The starting design is an antibody Fv that sits mainly against loops of its target, the tRNA threonylcarbamoyladenosine biosynthesis protein TsaE from Actinomycetota. All structures and binding outcomes here are computed predictions, not measurements.

Target: MNMLHTTLTAMSLDDTARIARVIAAELRPRDVLLLTGDLGAGKTTFTKALCTALGVTDAVTSPTFTLVHEYVGGRLTVVHSDLYRLERTGELDDLGLDDARRRGAVLVVEWGDLVLDAFDDALVIAFAHAGGDTRSITVSWRGSGWEARFVRLSDRLQAGDGS

Starting design: VH: QVQLVQSGAEVKKPGASVKVSCKASGYTFTYYYINWMRQAPGQGLEWMGWIYPLNGLTKYADKFQGRVTFTLDTSISTAYMELSRLRSDDTAVYYCARSRPSRPSFRYWGQGTLVTVSS VL: DVVMTQSPLSLPVTLGQPASISCRSSQSVLYKDDMIMLHWYLQKPGQSPQLLIYKASNRASGVPDRFSGSGSGTDFTLKISRVEAEDVGVYYCMQGLQTPYTFGQGTKLEIK

Predicted complex (target, then binder):
């Protein structure tokens, strides 16, 4: 059974930022975004744009060394994690992501393919190089929390590309 | 108990196509890339590309672009590699291997499929 | 493309003695300046490759502790402290930083 998904071509940083703004508008407390795909294919750039769209003013940088950053002050509290150092899923519990989610935070997890099994409701956003400066961005979902919202999100993502 | 099981050996003539299957078990098929490598007799390993069962996205090494196609049947957790316009130098063992998209190391490999291209 | 160069290509070793294999990349294989995307595989005769070492120095599950990896920049080494008969095969390094992922030429380890 194929999951519903929407694949978009981002030809520039502005395209990535537009996609992030559309997704930000559909986010609710406790949502989880799992960012996956090729190394260097735009996960941190997307996260910066997403936080900006939510009204976060703090500098958003990859939390690779500290593993977790929390940003307050925007429309939603964002807990941003980069799991590239995570060697085993048992280490995930030490990061406090479930506790942050229970407090209402939106989780944005770079290298989220390491923990797909840990979250039963999530957007999954896959980034791939598509030649030159172009990126392929595929948005899909898991769990019942996105079933109705994803159709609306998909329509907005496709309309938002100027077509 | 992660396992990748490939289809059996094939003998083909130049100009034909071959389709090799890779059936996955013991894990959630849609979460990981399936990579394809080949190894000509007595030679080293060569990466051909990957497919992401989550969304069907593919990446092909430039050398194989235009001749190779990766496909899926997610209902039976199976990936396929089709190589067309075969030449004698396509004679090789073809492997599938699983990787996480963010961690391109290959812990789990199929057993390999020998494809022989001869007139 | 990142070129991976192994040395030696043929490595006869006496049982119980150490072995060392070198791998050099044509450019850095570091991600974010601290994750080394360099992996080592062993292909035993008639078998598929098996992962030995990932990220330069981490042993894969089930790999004996006589195997170790080290290196930085573009120069990497796989060491076997005491070679056993089951270590016979071809050893490959691989970079996983950028596509196409590329392997070294292989080092054939044999018991002499």
């Amino acid at each position: 059974m194929n999951m519903l998904h929407t694949t978009l071509t981002a030809m520039s940083l502005d395209d990535t930022a537009r996609i992030a703004r559309v997704i930000a508008a559909e986010l609710r407390p406790r949502d989880v975004l799992l960012l996956t795909g090729d190394l260097g294919a735009g996960k941190t750039t997307f996260t910066k744009a997403l936080c900006t769209a939510l009204g976060v003013t703090d500098a958003v940088t990859s939390p690779t060394f500290t593993l977790v950053h929390e940003y307050v002050g925007g429309r939603l509290t964002v807990v941003h994690s980069d799991l590239y150092r995570l060697e085993r899923t048992g280490e995930l519990d030490d990061l406090g992501l479930d506790d942050a989610r229970r407090r209402g935070a939106v989780l944005v997890v770079e290298w989220g393919d390491l923990v797909l099994d840990a979250f039963d409701d999530a957007l999954v956003i896959a980034f791939a190089h598509a030649g030159g400066d172009t990126r392929s961005i595929t948005v899909s979902w898991r769990g019942s929390g996105w079933e109705a919202r994803f159709v609306r999100l998909s329509d907005r993502l496709q309309a938002g590309d100027g077509s | 108990q992660v396992q990748l099981v490939q289809s059996g050996a094939e003998v083909k003539k130049p100009g034909a196509s071959v389709k090799v299957s890779c059936k996955a078990s013991g894990y959630t098929f849609t979460y990981y890339y399936i990579n394809w490598m080949r190894q000509a007799p007595g030679q080293g390993l060569e990466w051909m590309g990957w497919i992401y069962p989550l969304n069907g996205l593919t990446k092909y090494a430039d050398k194989f672009q235009g001749r190779v196609t990766f496909t899926l049947d997610t209902s039976i957790s199976t990936a396929y590699m089709e190589l067309s316009r075969l030449r004698s130098d396509d004679t090789a063992v073809y492997y599938c291997a699983r990787s996480r998209p963010s961690r391109p190391s290959f812990r789990y490999w199929g057993q390999g499929t020998l494809v022989t291209v001869s007139s | 493309d990142v070129v991976m160069t192994q040395s030696p290509l043929s490595l006869p070793v006496t049982l119980g003695q150490p072995a060392s294999i070198s791998c050099r990349s044509s450019q850095s294989v570091l991600y974010k300046d601290d994750m080394i995307m360099l992996h080592w595989y062993l292909q035993k005769p008639g078998q598929s490759p098996q992962l030995l070492i990932y990220k330069a120095s981490n042993r894969a599950s089930g790999v004996p502790d006589r195997f170790s990896g080290s290196g930085s920049g573009t120069d990497f080494t796989l060491k076997i402290s005491r070679v056993e008969a089951e270590d016979v095969g071809v050893y490959y390094c691989m970079q996983g930083l950028q596509t196409p992922y590329t392997f070294g030429q292989g080092t054939k380890l044999e018991i002499k």

Numbering is sequential along each chain. Heavy-chain Arg100 through Arg103, in CDR-H3, lie among target Gly37, Tyr84, Trp111, Asp113 and Leu114. Heavy-chain Tyr31 meets target Leu116, Asp117 and Arg142, while CDR-H2 rests on the target's strands. The light chain's CDR-L1 covers target Leu39 and Tyr84. Each mutant is built from and compared with the best design so far, the incumbent.

## Mutant 1

Q: What happens with asparagine in place of light-chain Asp34 and tyrosine in place of light-chain Leu97?

A: The modelled interaction gets weaker, and the starting design stays. Asp34 touched target Phe65, hydrogen-bonded to Tyr84 and formed a salt bridge with Arg85, while Leu97 only grazed target Leu39. Neutral asparagine cannot keep a salt bridge, but the mutant cannot be placed reliably, so the cause is uncertain.

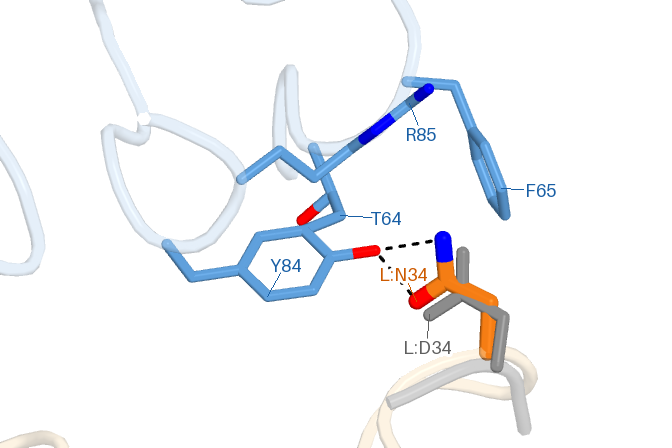
Asparagine (orange) in place of light-chain Asp34 (gray), with target Phe65, Tyr84 and Arg85 (blue). In every panel, a dashed line is a polar contact in that particular model; only those that persist from model to model count as bonds in the text.

## Mutant 2

Q: What about phenylalanine in place of heavy-chain Thr30 and asparagine in place of heavy-chain Arg100?

A: The pair is predicted to be helpful and is carried forward. Phe30 reaches target Met3, where threonine had no steady partner. Arg100 touched target Leu114 and bonded to the Asp113 backbone; the shorter asparagine bonds to the Gly112 backbone instead. The binder also shifts, and light-chain Tyr31 gains a hydrogen bond to target Gly40. Neither substitution can be credited alone.

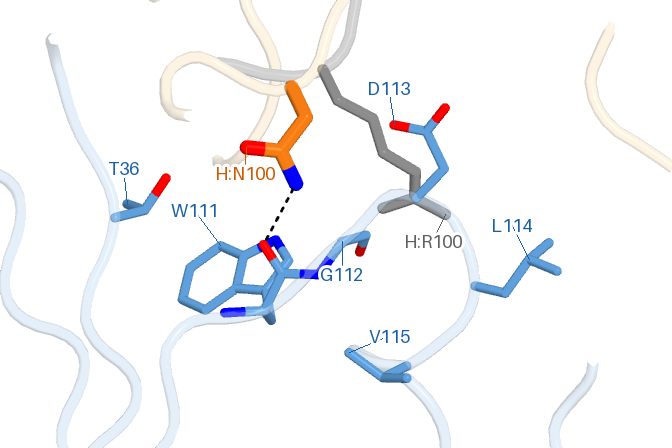
Asparagine in place of heavy-chain Arg100, with target Gly112, Asp113 and Leu114.

## Mutant 3

Q: How do glutamate in place of heavy-chain Phe30 and phenylalanine in place of heavy-chain Tyr31 fare?

A: They are predicted to be harmless but bring no gain, so the incumbent stays. Glu30 still lies against target Met3. Phe31 keeps tyrosine's contacts with target Trp111, Leu116 and Val124 and adds Arg142, suggesting that the ring matters more than the hydroxyl on this largely nonpolar patch.

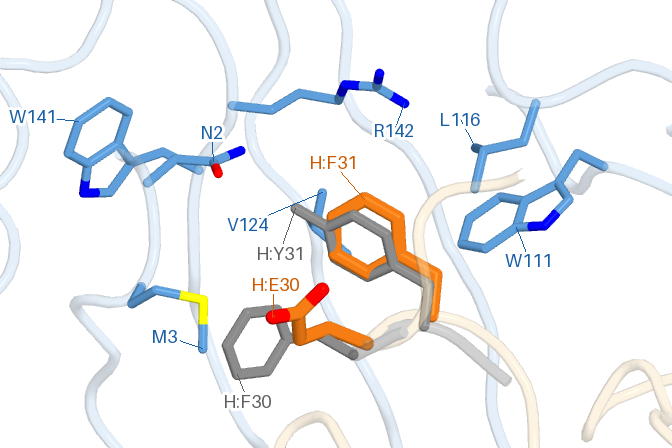
Glutamate and phenylalanine in place of heavy-chain Phe30 and Tyr31, with target Met3, Trp111 and Leu116.

## Mutant 4

Q: What follows from asparagine in place of heavy-chain Phe30 and leucine in place of heavy-chain Ser105?

A: The modelled interaction gets stronger, making this the incumbent. Asn30 only brushes target Met3, on which phenylalanine rested, and neither serine nor leucine at CDR-H3 position 105 holds a steady contact here. The contacts do not explain the gain.

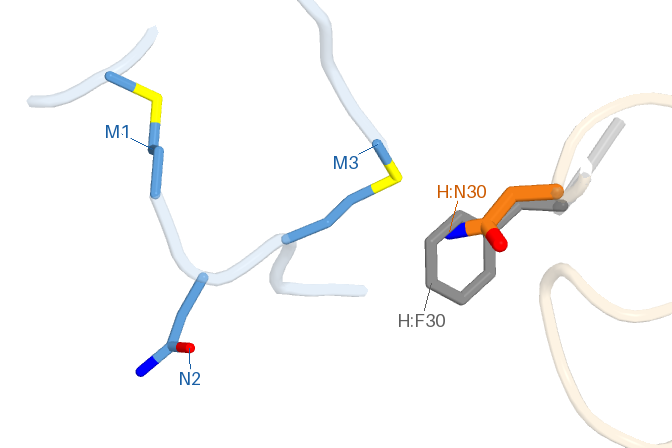
Asparagine in place of heavy-chain Phe30, with target Met1, Asn2 and Met3.

## Mutant 5

Q: What comes of alanine in place of heavy-chain Arg103 and serine in place of light-chain Leu97?

A: By the model, this mutant is far less likely to bind, and it is dropped. Arg103 lay against target Tyr84, whereas alanine meets Trp111. The binder shifts, separating heavy-chain Pro104 from target Leu39 and breaking the bond from light-chain Tyr54 to target Glu87. Light-chain position 97 skims Leu39 either way, so losing the long arginine is the likelier cause, though it is not isolated.

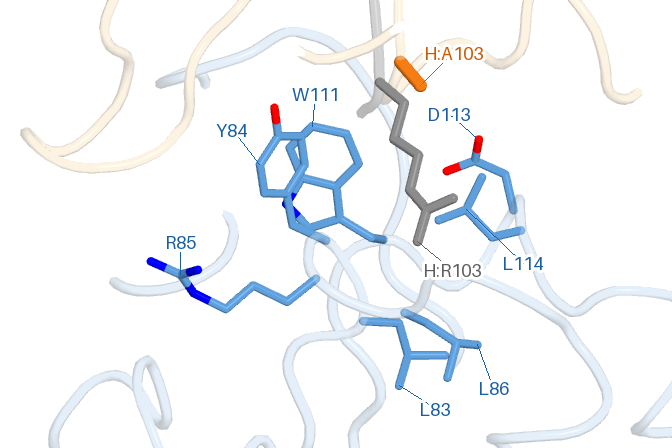
Alanine in place of heavy-chain Arg103, with target Tyr84 and Trp111.

## Mutant 6

Q: And tyrosine in place of heavy-chain Arg103, on its own?

A: The modelled interaction is about the same, and the incumbent stays. Tyrosine also trades target Tyr84 for Trp111, and in the shifted pose heavy-chain Asn100 bonds to target Asp113. The positive charge therefore seems dispensable, perhaps provided a large side chain fills the space.

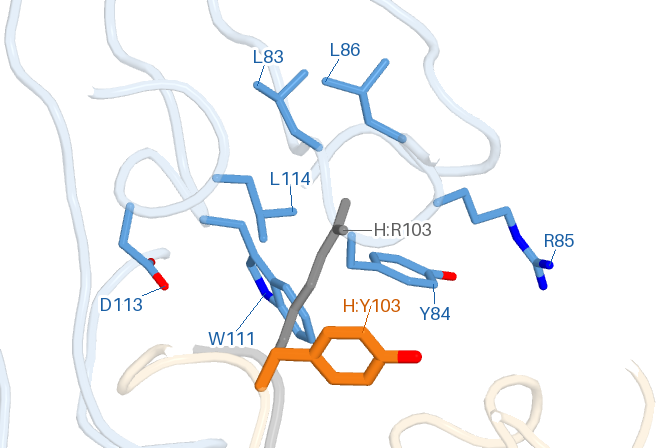
Tyrosine in place of heavy-chain Arg103, with target Tyr84 and Trp111.

## Mutant 7

Q: What do serine in place of heavy-chain Asn55 and aspartate in place of heavy-chain Ser102 do?

A: They are predicted to be very harmful and are not kept. Ser55 still touches target Thr138 but lacks asparagine's hydrogen bond to it. Ser102 bonded to the target's Gly37 backbone; aspartate instead presses on Gly37 and Asp38 and pairs with Lys43, close to the negative Glu110. Repulsion and lost hydrogen bonds may outweigh the new salt bridge.

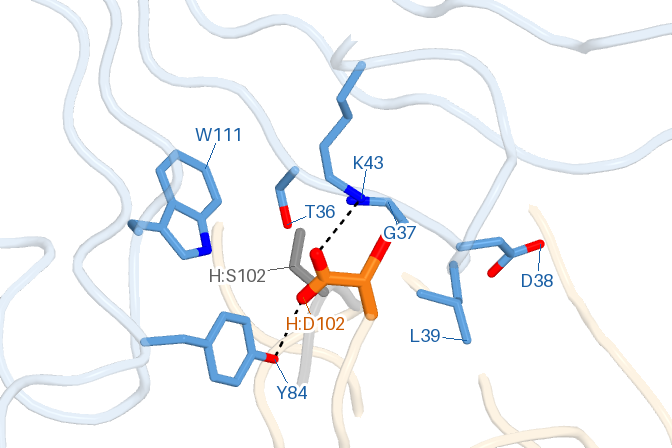
Aspartate in place of heavy-chain Ser102, with target Gly37, Asp38 and Lys43.

## Mutant 8

Q: What is the effect of serine in place of light-chain Asp33?

A: The mutant is about as likely to bind, by the model, and the incumbent remains. This CDR-L1 aspartate hydrogen-bonded to target Ser62 and Thr64, while serine finds no lasting partner. New contacts nearby, including a salt bridge from light-chain Asp34 to target Arg85, may compensate.

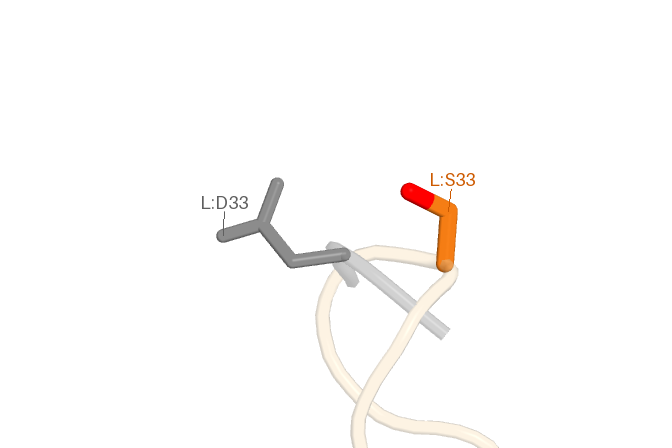
Serine in place of light-chain Asp33, with the old binder laid onto the new pose.

## Mutant 9

Q: How does the design respond to histidine in place of heavy-chain Tyr32 and phenylalanine in place of heavy-chain Trp50?

A: Its modelled interaction gets weaker, so both are set aside. Tyr32 rested on target Asp113 and bonded to its backbone, contacts the smaller histidine does not keep. Either ring at heavy-chain position 50 hardly reaches target Asp38, which points tentatively to the lost tyrosine.

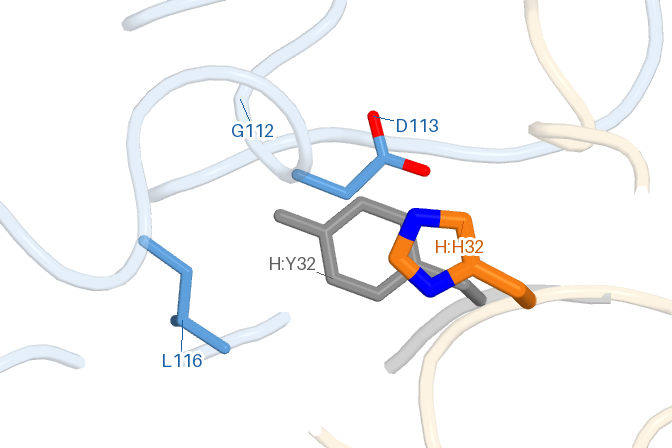
Histidine in place of heavy-chain Tyr32, with target Gly112, Asp113 and Leu116.

## Mutant 10

Q: What about leucine in place of heavy-chain Tyr32 and lysine in place of heavy-chain Ser102?

A: Binding becomes far less likely, by the model, and the incumbent stands. Tyr32 and Ser102 bonded to the target backbone at Asp113 and Gly37, respectively. Leucine has no hydroxyl, and lysine may be too long for serine's niche, but without a dependable pose these remain inferences.

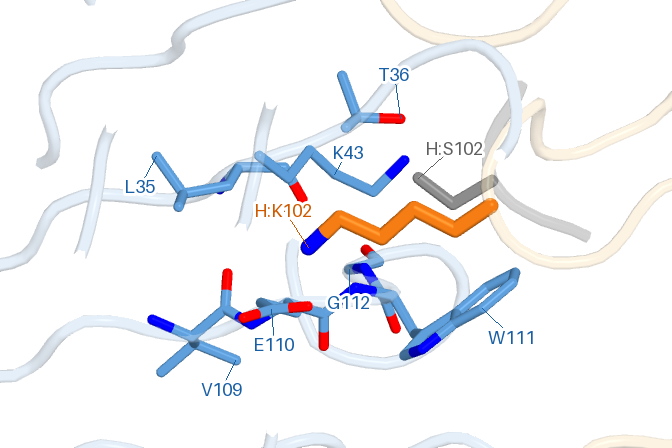
Lysine in place of heavy-chain Ser102, laid onto the incumbent's pose, with target Thr36, Lys43 and Glu110.

## Mutant 11

Q: What results from phenylalanine in place of heavy-chain Arg103 and glutamate in place of light-chain Lys55?

A: The combination is predicted to be harmful and is dropped. Both original side chains leaned on target Tyr84. Now Phe103 merely grazes target Trp111, and Glu55 has no steady contact. Since tyrosine is tolerated at heavy-chain position 103, the cost may come from the missing hydroxyl or from the light-chain charge reversal near target Glu87.

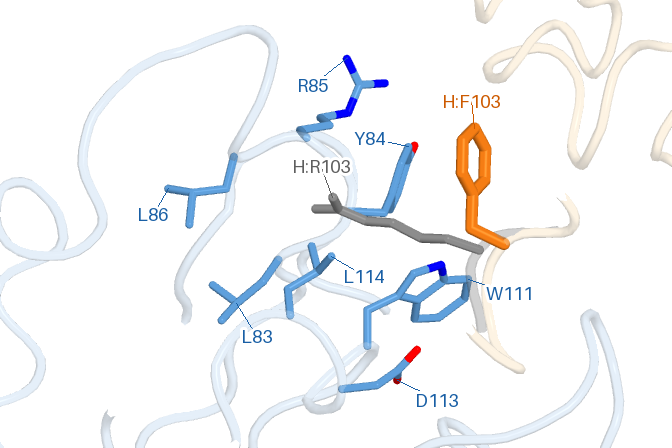
Phenylalanine in place of heavy-chain Arg103, with target Tyr84 and Trp111.

## Mutant 12

Q: How does phenylalanine in place of heavy-chain Tyr52 fare?

A: This mutant is more likely to bind, by the model, and becomes the incumbent. Both rings sit against Ala126 on a target strand, so the contacts show no clear reason. Removing the hydroxyl may spare the cost of shielding a polar group from water.

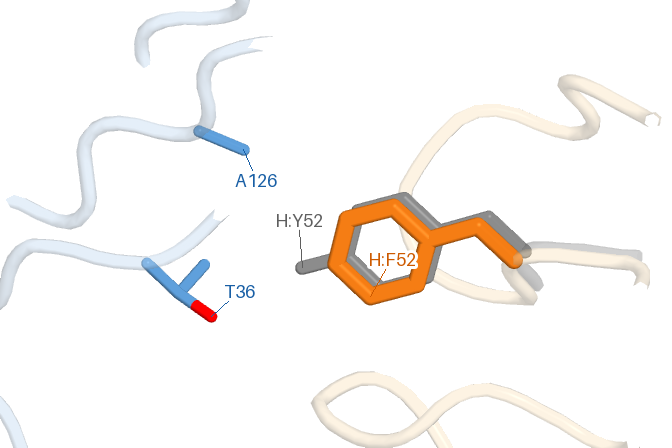
Phenylalanine in place of heavy-chain Tyr52, with target Thr36 and Ala126.

## Mutant 13

Q: What happens with histidine in place of light-chain Tyr31?

A: The modelled interaction gets much weaker, so tyrosine stays. It covered target Leu39 and Gly40 and hydrogen-bonded to the Gly40 backbone. Histidine keeps only the Leu39 contact, probably because it is too short to reach as far as tyrosine's hydroxyl.

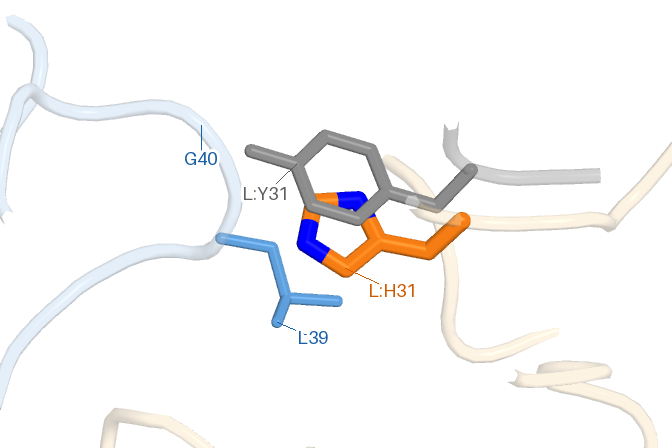
Histidine in place of light-chain Tyr31, with target Leu39 and Gly40.

## Mutant 14

Q: What does leucine in place of heavy-chain Tyr31 do?

A: It is predicted to be harmful and is not kept. Tyrosine spanned target Trp111, Leu116, Val124 and Arg142, whereas leucine touches only Trp111 and Met3. Heavy-chain Tyr32 and Arg98 also lose bonds to the target backbone. A broad aromatic ring appears to fit this patch better than a branched side chain.

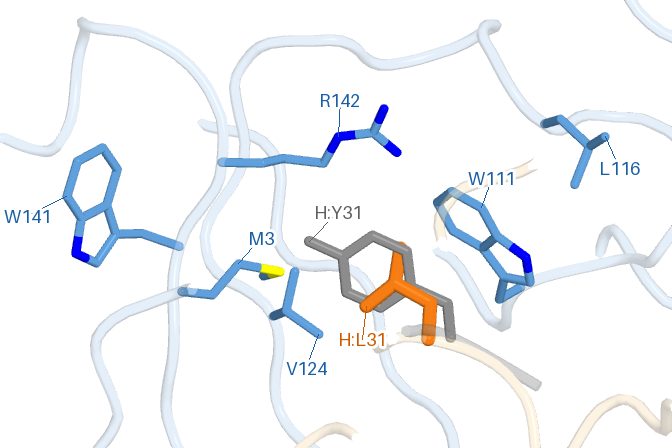
Leucine in place of heavy-chain Tyr31, with target Met3, Trp111, Leu116, Val124 and Arg142.

## The overall best

Mutant 12 ranks highest, with a confidently predicted interface, and is far more likely to bind than the start, by the model. Its heavy chain carries asparagine in place of Thr30, phenylalanine in place of Tyr52, asparagine in place of Arg100 and leucine in place of Ser105.

Final design: VH: QVQLVQSGAEVKKPGASVKVSCKASGYTFNYYYINWMRQAPGQGLEWMGWIFPLNGLTKYADKFQGRVTFTLDTSISTAYMELSRLRSDDTAVYYCARSNPSRPLFRYWGQGTLVTVSS VL: DVVMTQSPLSLPVTLGQPASISCRSSQSVLYKDDMIMLHWYLQKPGQSPQLLIYKASNRASGVPDRFSGSGSGTDFTLKISRVEAEDVGVYYCMQGLQTPYTFGQGTKLEIK

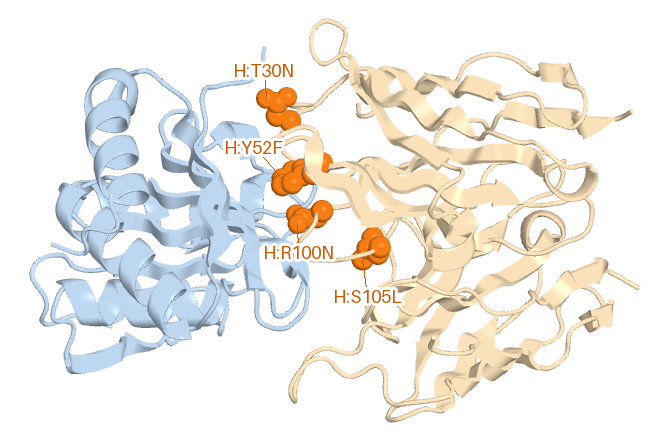
The whole final complex, with the target pale blue, the binder pale orange and side chains that differ from the start as orange spheres.

## What this target wants

The predictions favor aromatic residues around CDR-H3: tyrosine or phenylalanine at heavy-chain 31 for the target's Trp111 and Leu116 patch, phenylalanine at heavy-chain 52 over Ala126, and tyrosine at light-chain 31 to reach Gly40. On the weaker evidence of paired substitutions, they also favor heavy-chain Tyr32, Asn100 and Ser102 as hydrogen-bond partners for the target backbone. Heavy-chain 103 accepts arginine or tyrosine, and in the final model heavy-chain Leu105 joins Arg103 against target Tyr84. Heavy-chain 30 and light-chain 33 appear more forgiving.

The predictions disfavor histidine at light-chain 31 and leucine at heavy-chain 31. Less certainly, they argue against shrinking heavy-chain 32, cutting heavy-chain 103 down to alanine, making light-chain 55 acidic, or putting either charge at heavy-chain 102.